# Mutating a minibinder against a DUF1499 protein

The starting design was a 66-residue helical minibinder aimed at a DUF1499 domain-containing protein from Gammaproteobacteria.

Target sequence: MSTDAGSPQLRPCPRKPNCVSSKGRGKQYIEPLPGDEGTWERLPGVLEALSGVRIVEQTAETIRAEARTRVLRFVDDLDFVRDPEQGVIQVRSASRLGYSDLGVNRRRLETVRSELAKD

Starting binder: QNYAGLSPEEISIAMGKDFKQERDLDKQRSILKSAMRVAEENIKDPKLRSGFLDELSELLELVDAQ

The two are predicted to dock like this:
């Protein structure tokens, strides 16, 4: 995750089918998460409850997490950035290596969205 | 795409590398099936073997859903 003059921003997606982002285009696009305070407060707990997911950095405006498979040790990076102007949490989930993620990054973020909606 | 004689950790590293580099779904399926066969035959610890096979099976289901 990169920052710009005191405002954090999402890294762009590489040109491979292993990344989704709320700032992405076309098939890489995914809707941002709701940006209300309650959702932001619950997001860390939802992430840590997911198998293989660990939060690696957290600030008032950002969360970075890693999703790792247990046996095969694949690593995906998850980035969340509050966007109060748009009223959303901007999101990115991307595999570190390989060509295709077979839809895993999108599916994982949709699982997060679903878990957040339960409350 | 031959994992015979490798330890579970060596299979993980080699299979992960092969699978990540491959773009052809049929070849990805072949990689997964080969790793599953080797794991079934060569991993002696039942818990480790089962965990290995479960993760590979989930990945195979993702490949099949494409």

The binder lay against two target loops, mainly through its first and third helices. Its M15, F52, E55, L56 and L59 met the loop carrying V71, L72 and F74, while F19, K20, R23, L62 and Q66 reached the stretch from L97 to L102.

All structures and outcomes here are model predictions, not experimental results. A script chose the mutations, building each mutant on the best design so far, called the template.

## L25F and Q66P

L25, in helix 2, grazed the target's L102, and the terminal Q66 rested against that leucine and hydrogen-bonded to its backbone. All told, the L25F/Q66P mutant was predicted to bind more weakly. It had no reliable pose. Proline cannot donate a hydrogen bond, which may have mattered, but the larger residue at 25 could also be responsible.

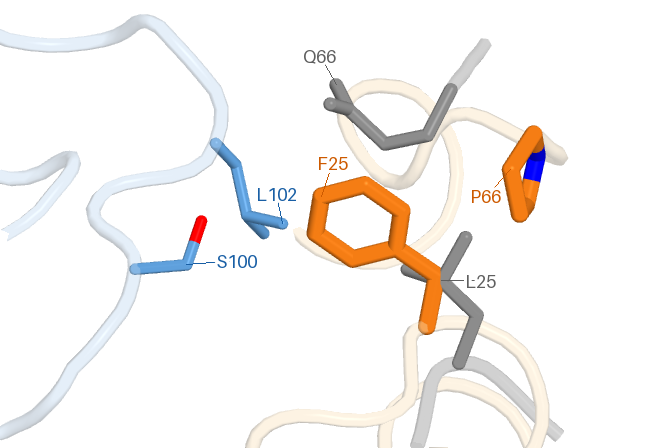
L25F and Q66P near target S100 and L102, with old side chains gray, new ones orange and target residues blue. Dashes in these pictures mark polar contacts in a single prediction; the text goes by what most predictions agree on, which may be fewer bonds.

## E55S

E55, in helix 3, lay against the target's V71 and hydrogen-bonded to T69 and the backbone of V71 and L72. The prediction was that E55S would make the binder less potent than the template. Its placement was uncertain. Serine is probably too short to replace a carboxylate that can gather hydrogen bonds along a loop.

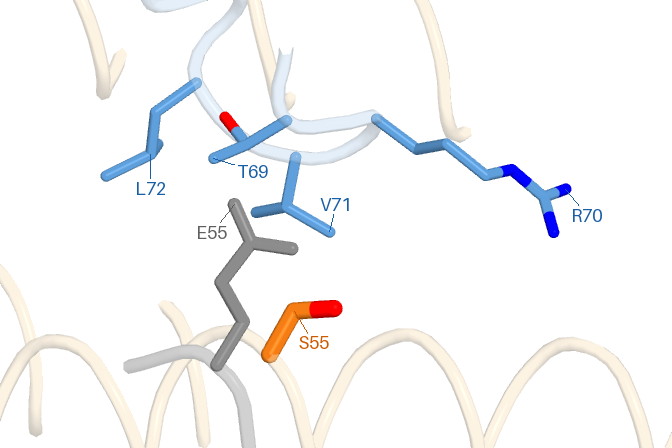
E55S beside target T69, R70, V71 and L72.

## E55Y and L59W

Here the same glutamate changed along with L59, which touched the target's F74 one turn further along helix 3. Against the template, E55Y/L59W came out far worse in the prediction. No dependable pose emerged. Two large rings may have crowded the interface, on top of removing the carboxylate.

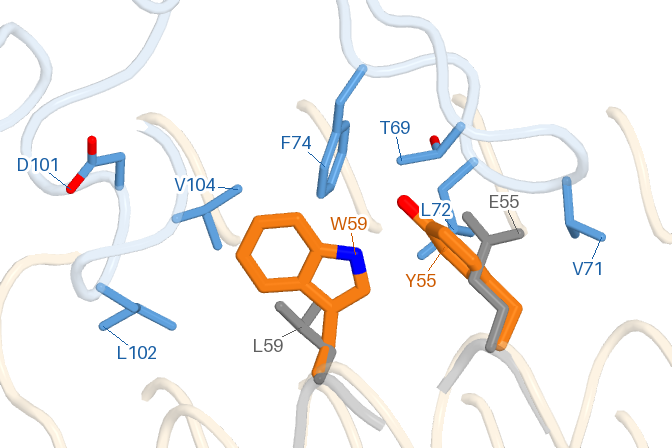
E55Y and L59W laid onto the template's pose, near target V71, L72, F74 and L102.

## K20N and L62Y

K20, in helix 1, lay along the target's F74, L97 and G98 and shared a backbone hydrogen bond with Y99. L62, in helix 3, touched target L102. Overall, K20N/L62Y was expected to bind far more weakly. The complex could not be modelled with confidence. Asparagine lacks lysine's long hydrocarbon stem and tyrosine needs more room than leucine, so either could have hurt.

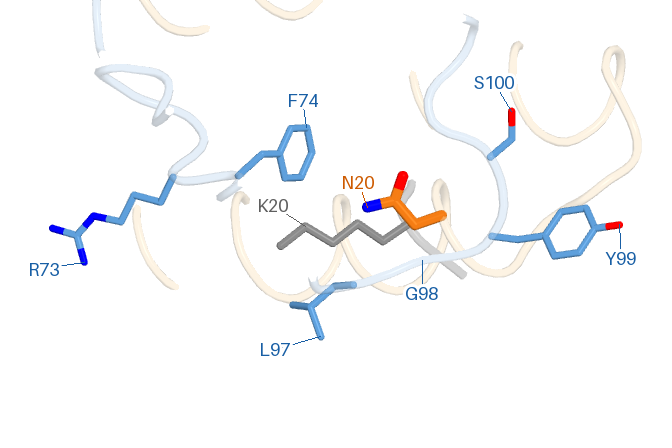
K20N among target F74, L97, G98 and Y99.

## F19R and L62F

F19, in helix 1, nestled against the target's F74 and L102, sharing the latter with L62. In the model, F19R/L62F left the binder far less potent. Its position on the target was unresolved. A charge in this greasy patch seems costly, though the ring at 62 may have contributed.

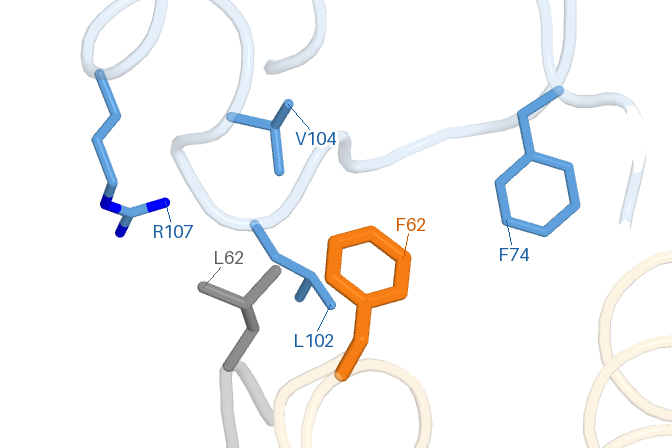
L62F laid onto the template's pose, near target F74, L102, V104 and R107.

## R23L and E55M

R23, in the loop after helix 1, leaned on the target's Y99, while E55 held the loop around target V71. Relative to the template, the computed result for R23L/E55M was far worse. There was no trustworthy pose to inspect. Methionine offers length without glutamate's hydrogen bonding, a plausible problem that cannot be separated from the loss of arginine.

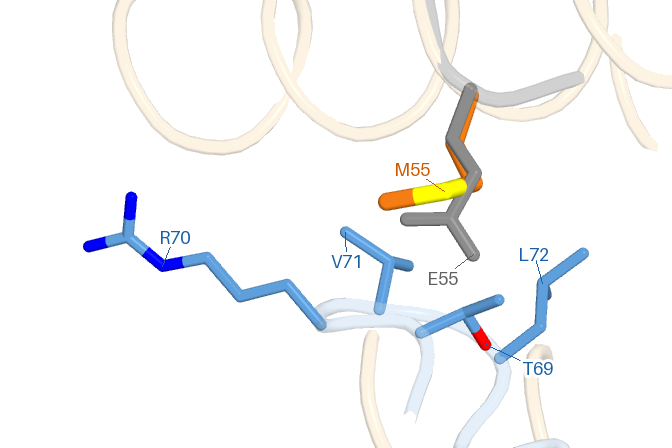
E55M laid onto the template's pose, beside target T69, R70, V71 and L72.

## E9L

E9, early in helix 1, formed a salt bridge with the target's R73. On balance, E9L was predicted to bind about as well as the template, which stayed in place. The leucine only brushed R73. The salt bridge apparently added little, as is common for charge pairs exposed to water.

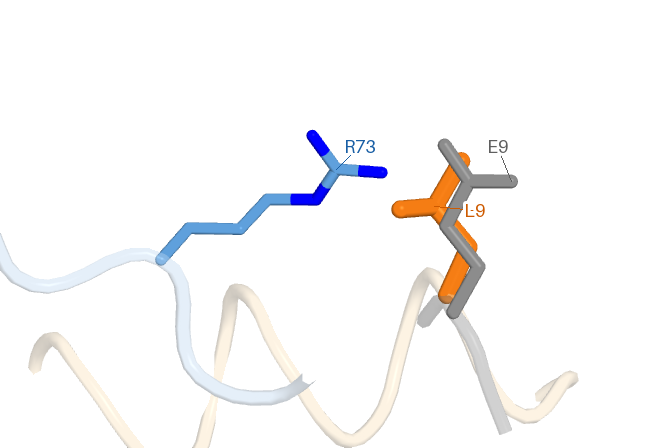
E9L beside target R73.

## E55N and L62E

These helix 3 mutations replaced the glutamate bonded to the target's V71 and L72 and the leucine touching its L102. E55N/L62E was expected to make the binder far less potent. No convincing arrangement was found. Asparagine can hydrogen-bond but is shorter and uncharged, and glutamate is probably a poor neighbour for a target leucine.

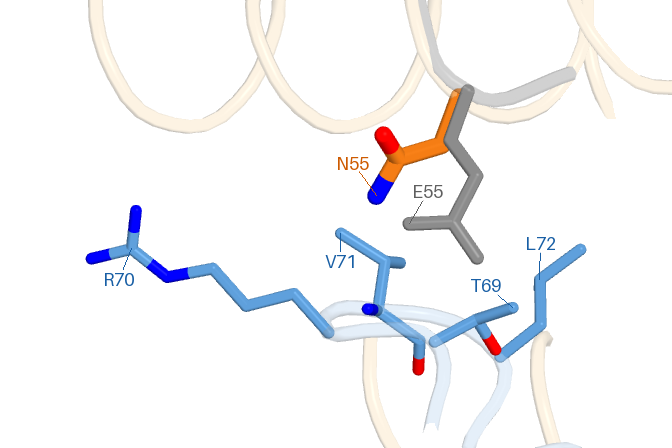
E55N laid onto the template's pose, beside target T69, R70, V71 and L72.

## G16A and Q21N

Both positions sit in helix 1, where G16 skimmed the target's F74 and Q21 had no lasting target contact. Compared with the template, G16A/Q21N was predicted to be far better, and it became the new template.

A16 fitted against target L72 and F74, and N21 lightly touched G98 and Y99. The binder's K17 gained contact with L97, F52 with L72 and E55 with T69. The E9 salt bridge went, as did S12's hydrogen bond to the V71 backbone and M15's contact with L72. Alanine may have filled a small gap and steadied the helix, but the gain belongs to the pair.

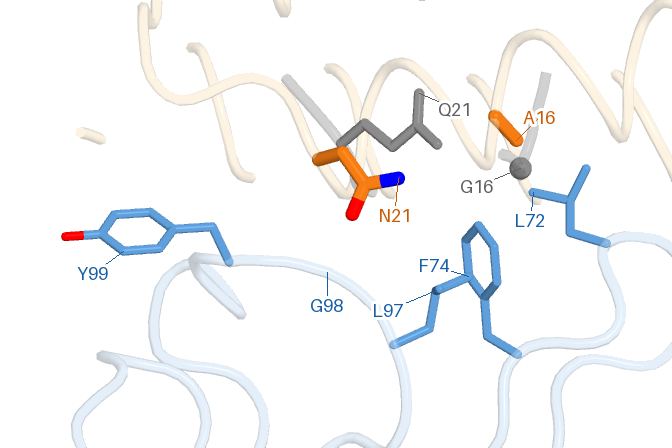
G16A and Q21N with target L72, F74, L97, G98 and Y99.

## K17Q and N21Q

In helix 1 of the new template, K17 touched the target's L97, and N21, here returned to glutamine, brushed G98 and Y99. Taken together, K17Q/N21Q was predicted to bind far more weakly.

Neither glutamine held a target contact. A16 lost target L72 and E55 lost its packing with T69, while the original contacts of E9, S12 and M15 returned. The binder seemed to slip back toward its starting fit, suggesting that A16 needs support from position 17, 21 or both.

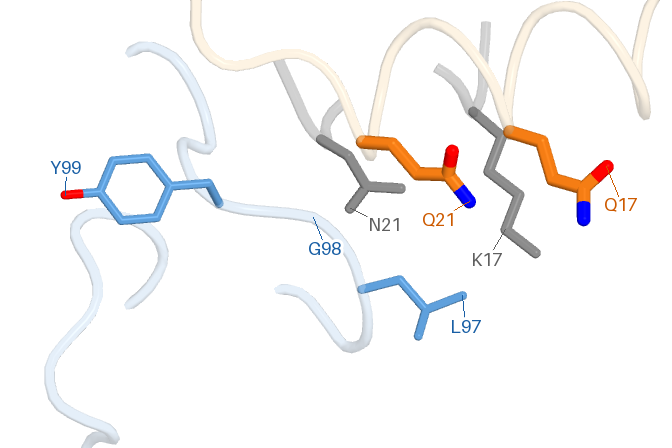
K17Q and N21Q near target L97, G98 and Y99.

## S12V

S12, in helix 1, now made only glancing contact with the target's L72. The model suggested that S12V would make the binder more potent, and the mutant became the template. Valine's contact with L72 was just as light. Further away, the binder's L59 gained contact with target F74 and L62 lost V104. A nonpolar residue may suit this spot better, though the local contacts do not explain the gain.

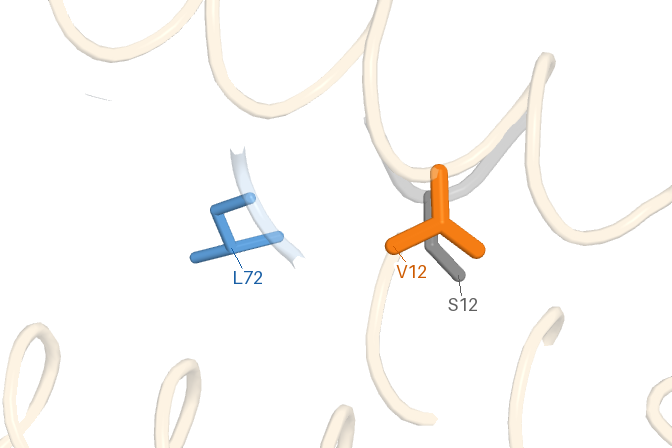
S12V beside target L72.

## R23E and E55P

R23 still leaned on the target's Y99, and E55 now lay against T69, V71 and L72, hydrogen-bonding to the backbone from R70 to L72. Set against the template, R23E/E55P was computed to be far worse. E23 kept the Y99 contact, but P55 touched only L72, which the binder's F52 lost. The vanished hydrogen bonds and a proline inside helix 3 are the likeliest causes, although the charge reversal at 23 was not tested alone.

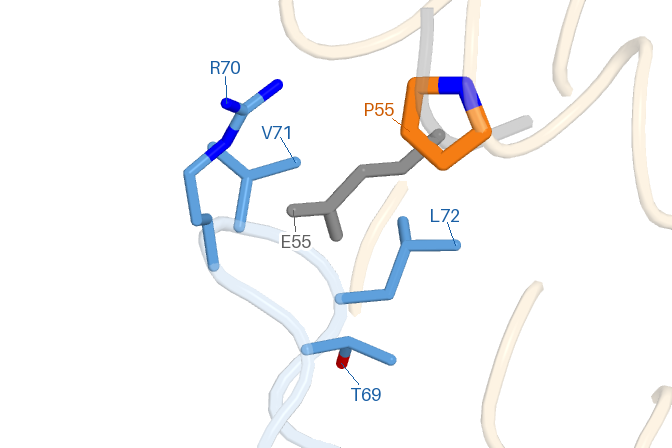
E55P beside target T69, R70, V71 and L72.

## S57A

S57 sat in helix 3 without a persistent target contact. All told, S57A was predicted to bind about the same, and it was not carried forward. Alanine made no lasting contact either, so the position probably contributes little to the interface.

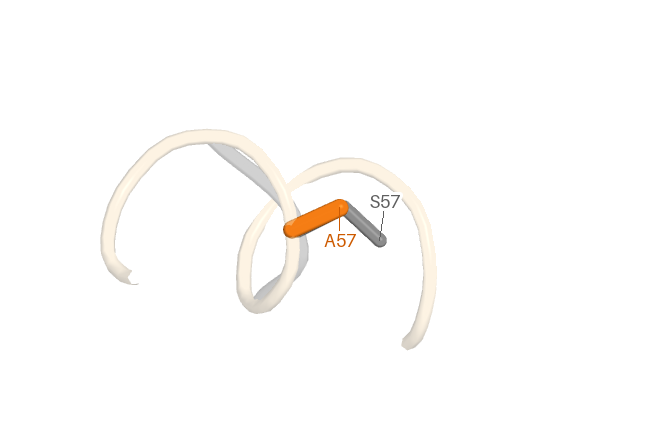
S57A, with no target residue close enough to draw.

## K20Y

K20 lay against the target's F74 and G98, with its backbone bonded to Y99. K20Y was expected to leave the binder less potent. Tyrosine kept F74 and the backbone bond but lost G98. The binder's K17 picked up F74 as L59 let go of it. A rigid ring may follow this surface less well than a slender, flexible lysine.

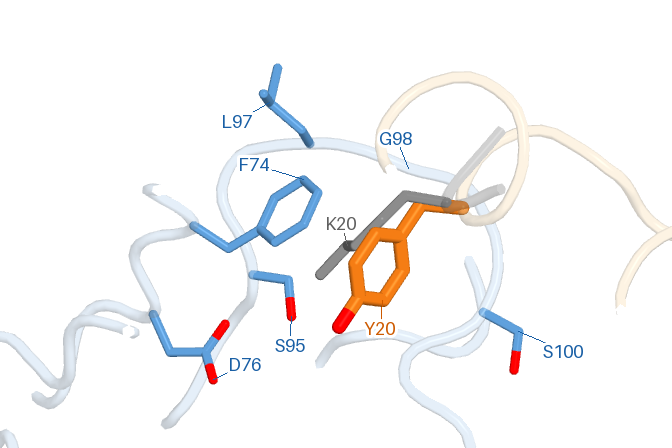
K20Y near target F74, D76, S95, L97 and G98.

## N21D and Q28L

N21 brushed the target's G98 and Y99, and Q28, in helix 2, just reached L102. Next to the template, N21D/Q28L was predicted to be far worse. D21 kept the same faint contacts, L28 had no steady partner, and the binder's L59 lost target F74. These small shifts hardly account for the drop. A negative charge at 21 may be unwelcome, but the mutation at 28 could equally be to blame.

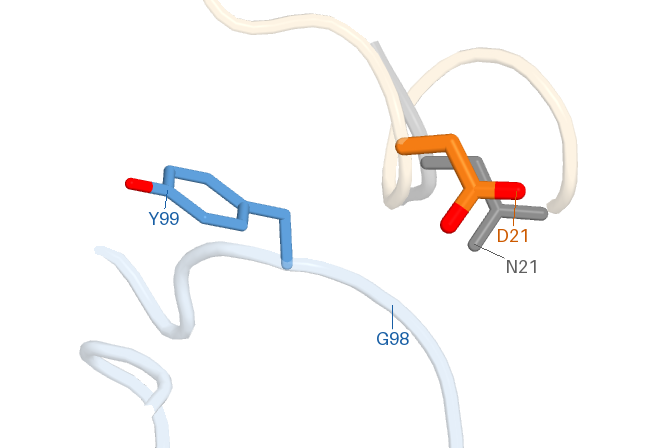
N21D near target G98 and Y99.

## F52L

F52, in helix 3, covered the target's V71 and L72. Overall, F52L was computed to bind more weakly. Leucine reached both residues, but the binder's L59 lost target F74. Phenylalanine's broad face may fit this hydrophobic pair more closely and help seat the helix.

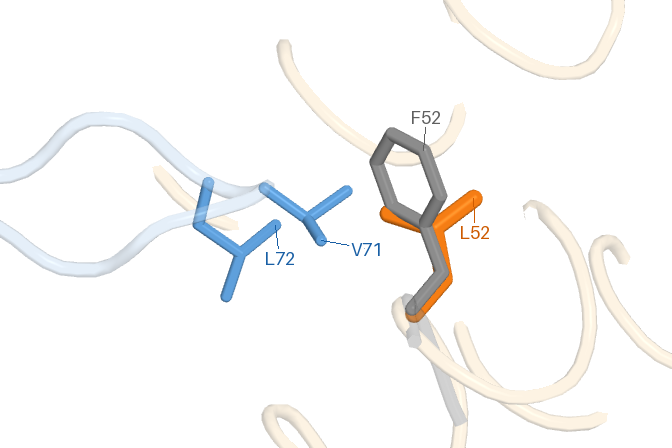
F52L against target V71 and L72.

## N21T

This time N21, at the edge of the target's G98 and Y99, changed alone. N21T was predicted to leave the binder about equally potent, so the template kept asparagine. Threonine touched the same residues lightly, and the binder's L62 regained target V104. Being small, polar and neutral may be enough here.

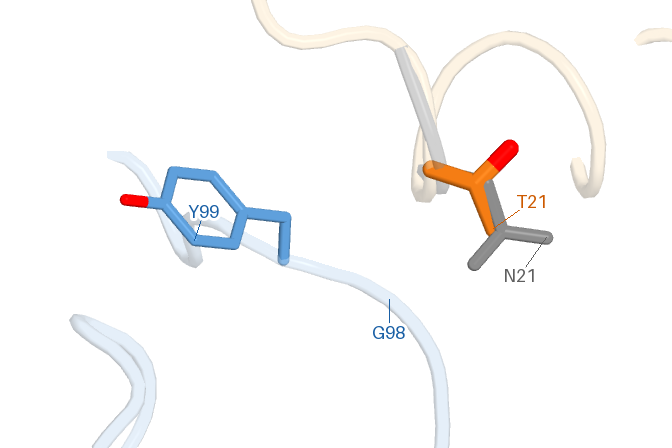
N21T near target G98 and Y99.

## I13F and F52Y

I13, in helix 1, rested against the target's R73, and F52 against V71 and L72. Versus the template, the prediction for I13F/F52Y was worse. F13 touched L72 instead of R73, Y52 kept both partners, and the binder's E55 gained packing with target R70. The extra bulk at 13 or a hydroxyl beside hydrophobic residues may have spoiled the fit.

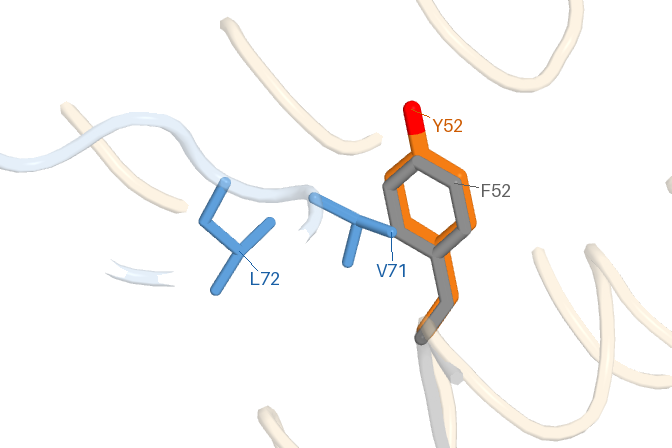
F52Y against target V71 and L72.

## The final design and what the target wants

The best design carried S12V, G16A and Q21N. It was predicted to bind far better than the start, with a confidently modelled interface.

Final binder: QNYAGLSPEEIVIAMAKDFKNERDLDKQRSILKSAMRVAEENIKDPKLRSGFLDELSELLELVDAQ

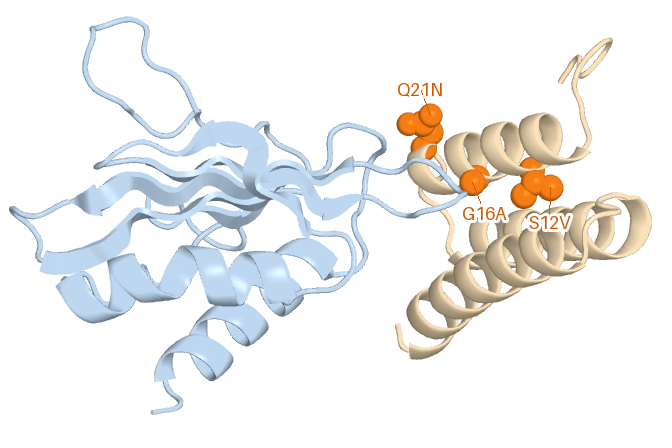
The final complex, with the target pale blue, the binder pale orange and side chains that differ from the start as orange spheres.

The predictions favor a close hydrophobic fit around the target's V71, L72 and F74, supplied by the binder's A16, F52, L56 and L59. They also favor glutamate at binder position 55, hydrogen-bonded to the target backbone from R70 to L72. Every mutant that replaced it fared worse, although only serine was tested alone.

On the other target loop, the modelled interface has the binder's K20 against G98 and backbone-bonded to Y99, R23 on Y99, and F19, L62 and Q66 around L102. In helix 1, the predictions favor valine at 12, and alanine at 16 together with K17 and a small neutral polar residue at 21. Binder positions 9 and 57 tolerated the substitutions tried.

The predictions argue most directly against shortening E55, putting tyrosine at 20 or trimming F52 to leucine. Paired mutations also suggest, less firmly, avoiding larger rings at 13, 59 and 62, charges at 19, 21 and 62, and proline at the interface.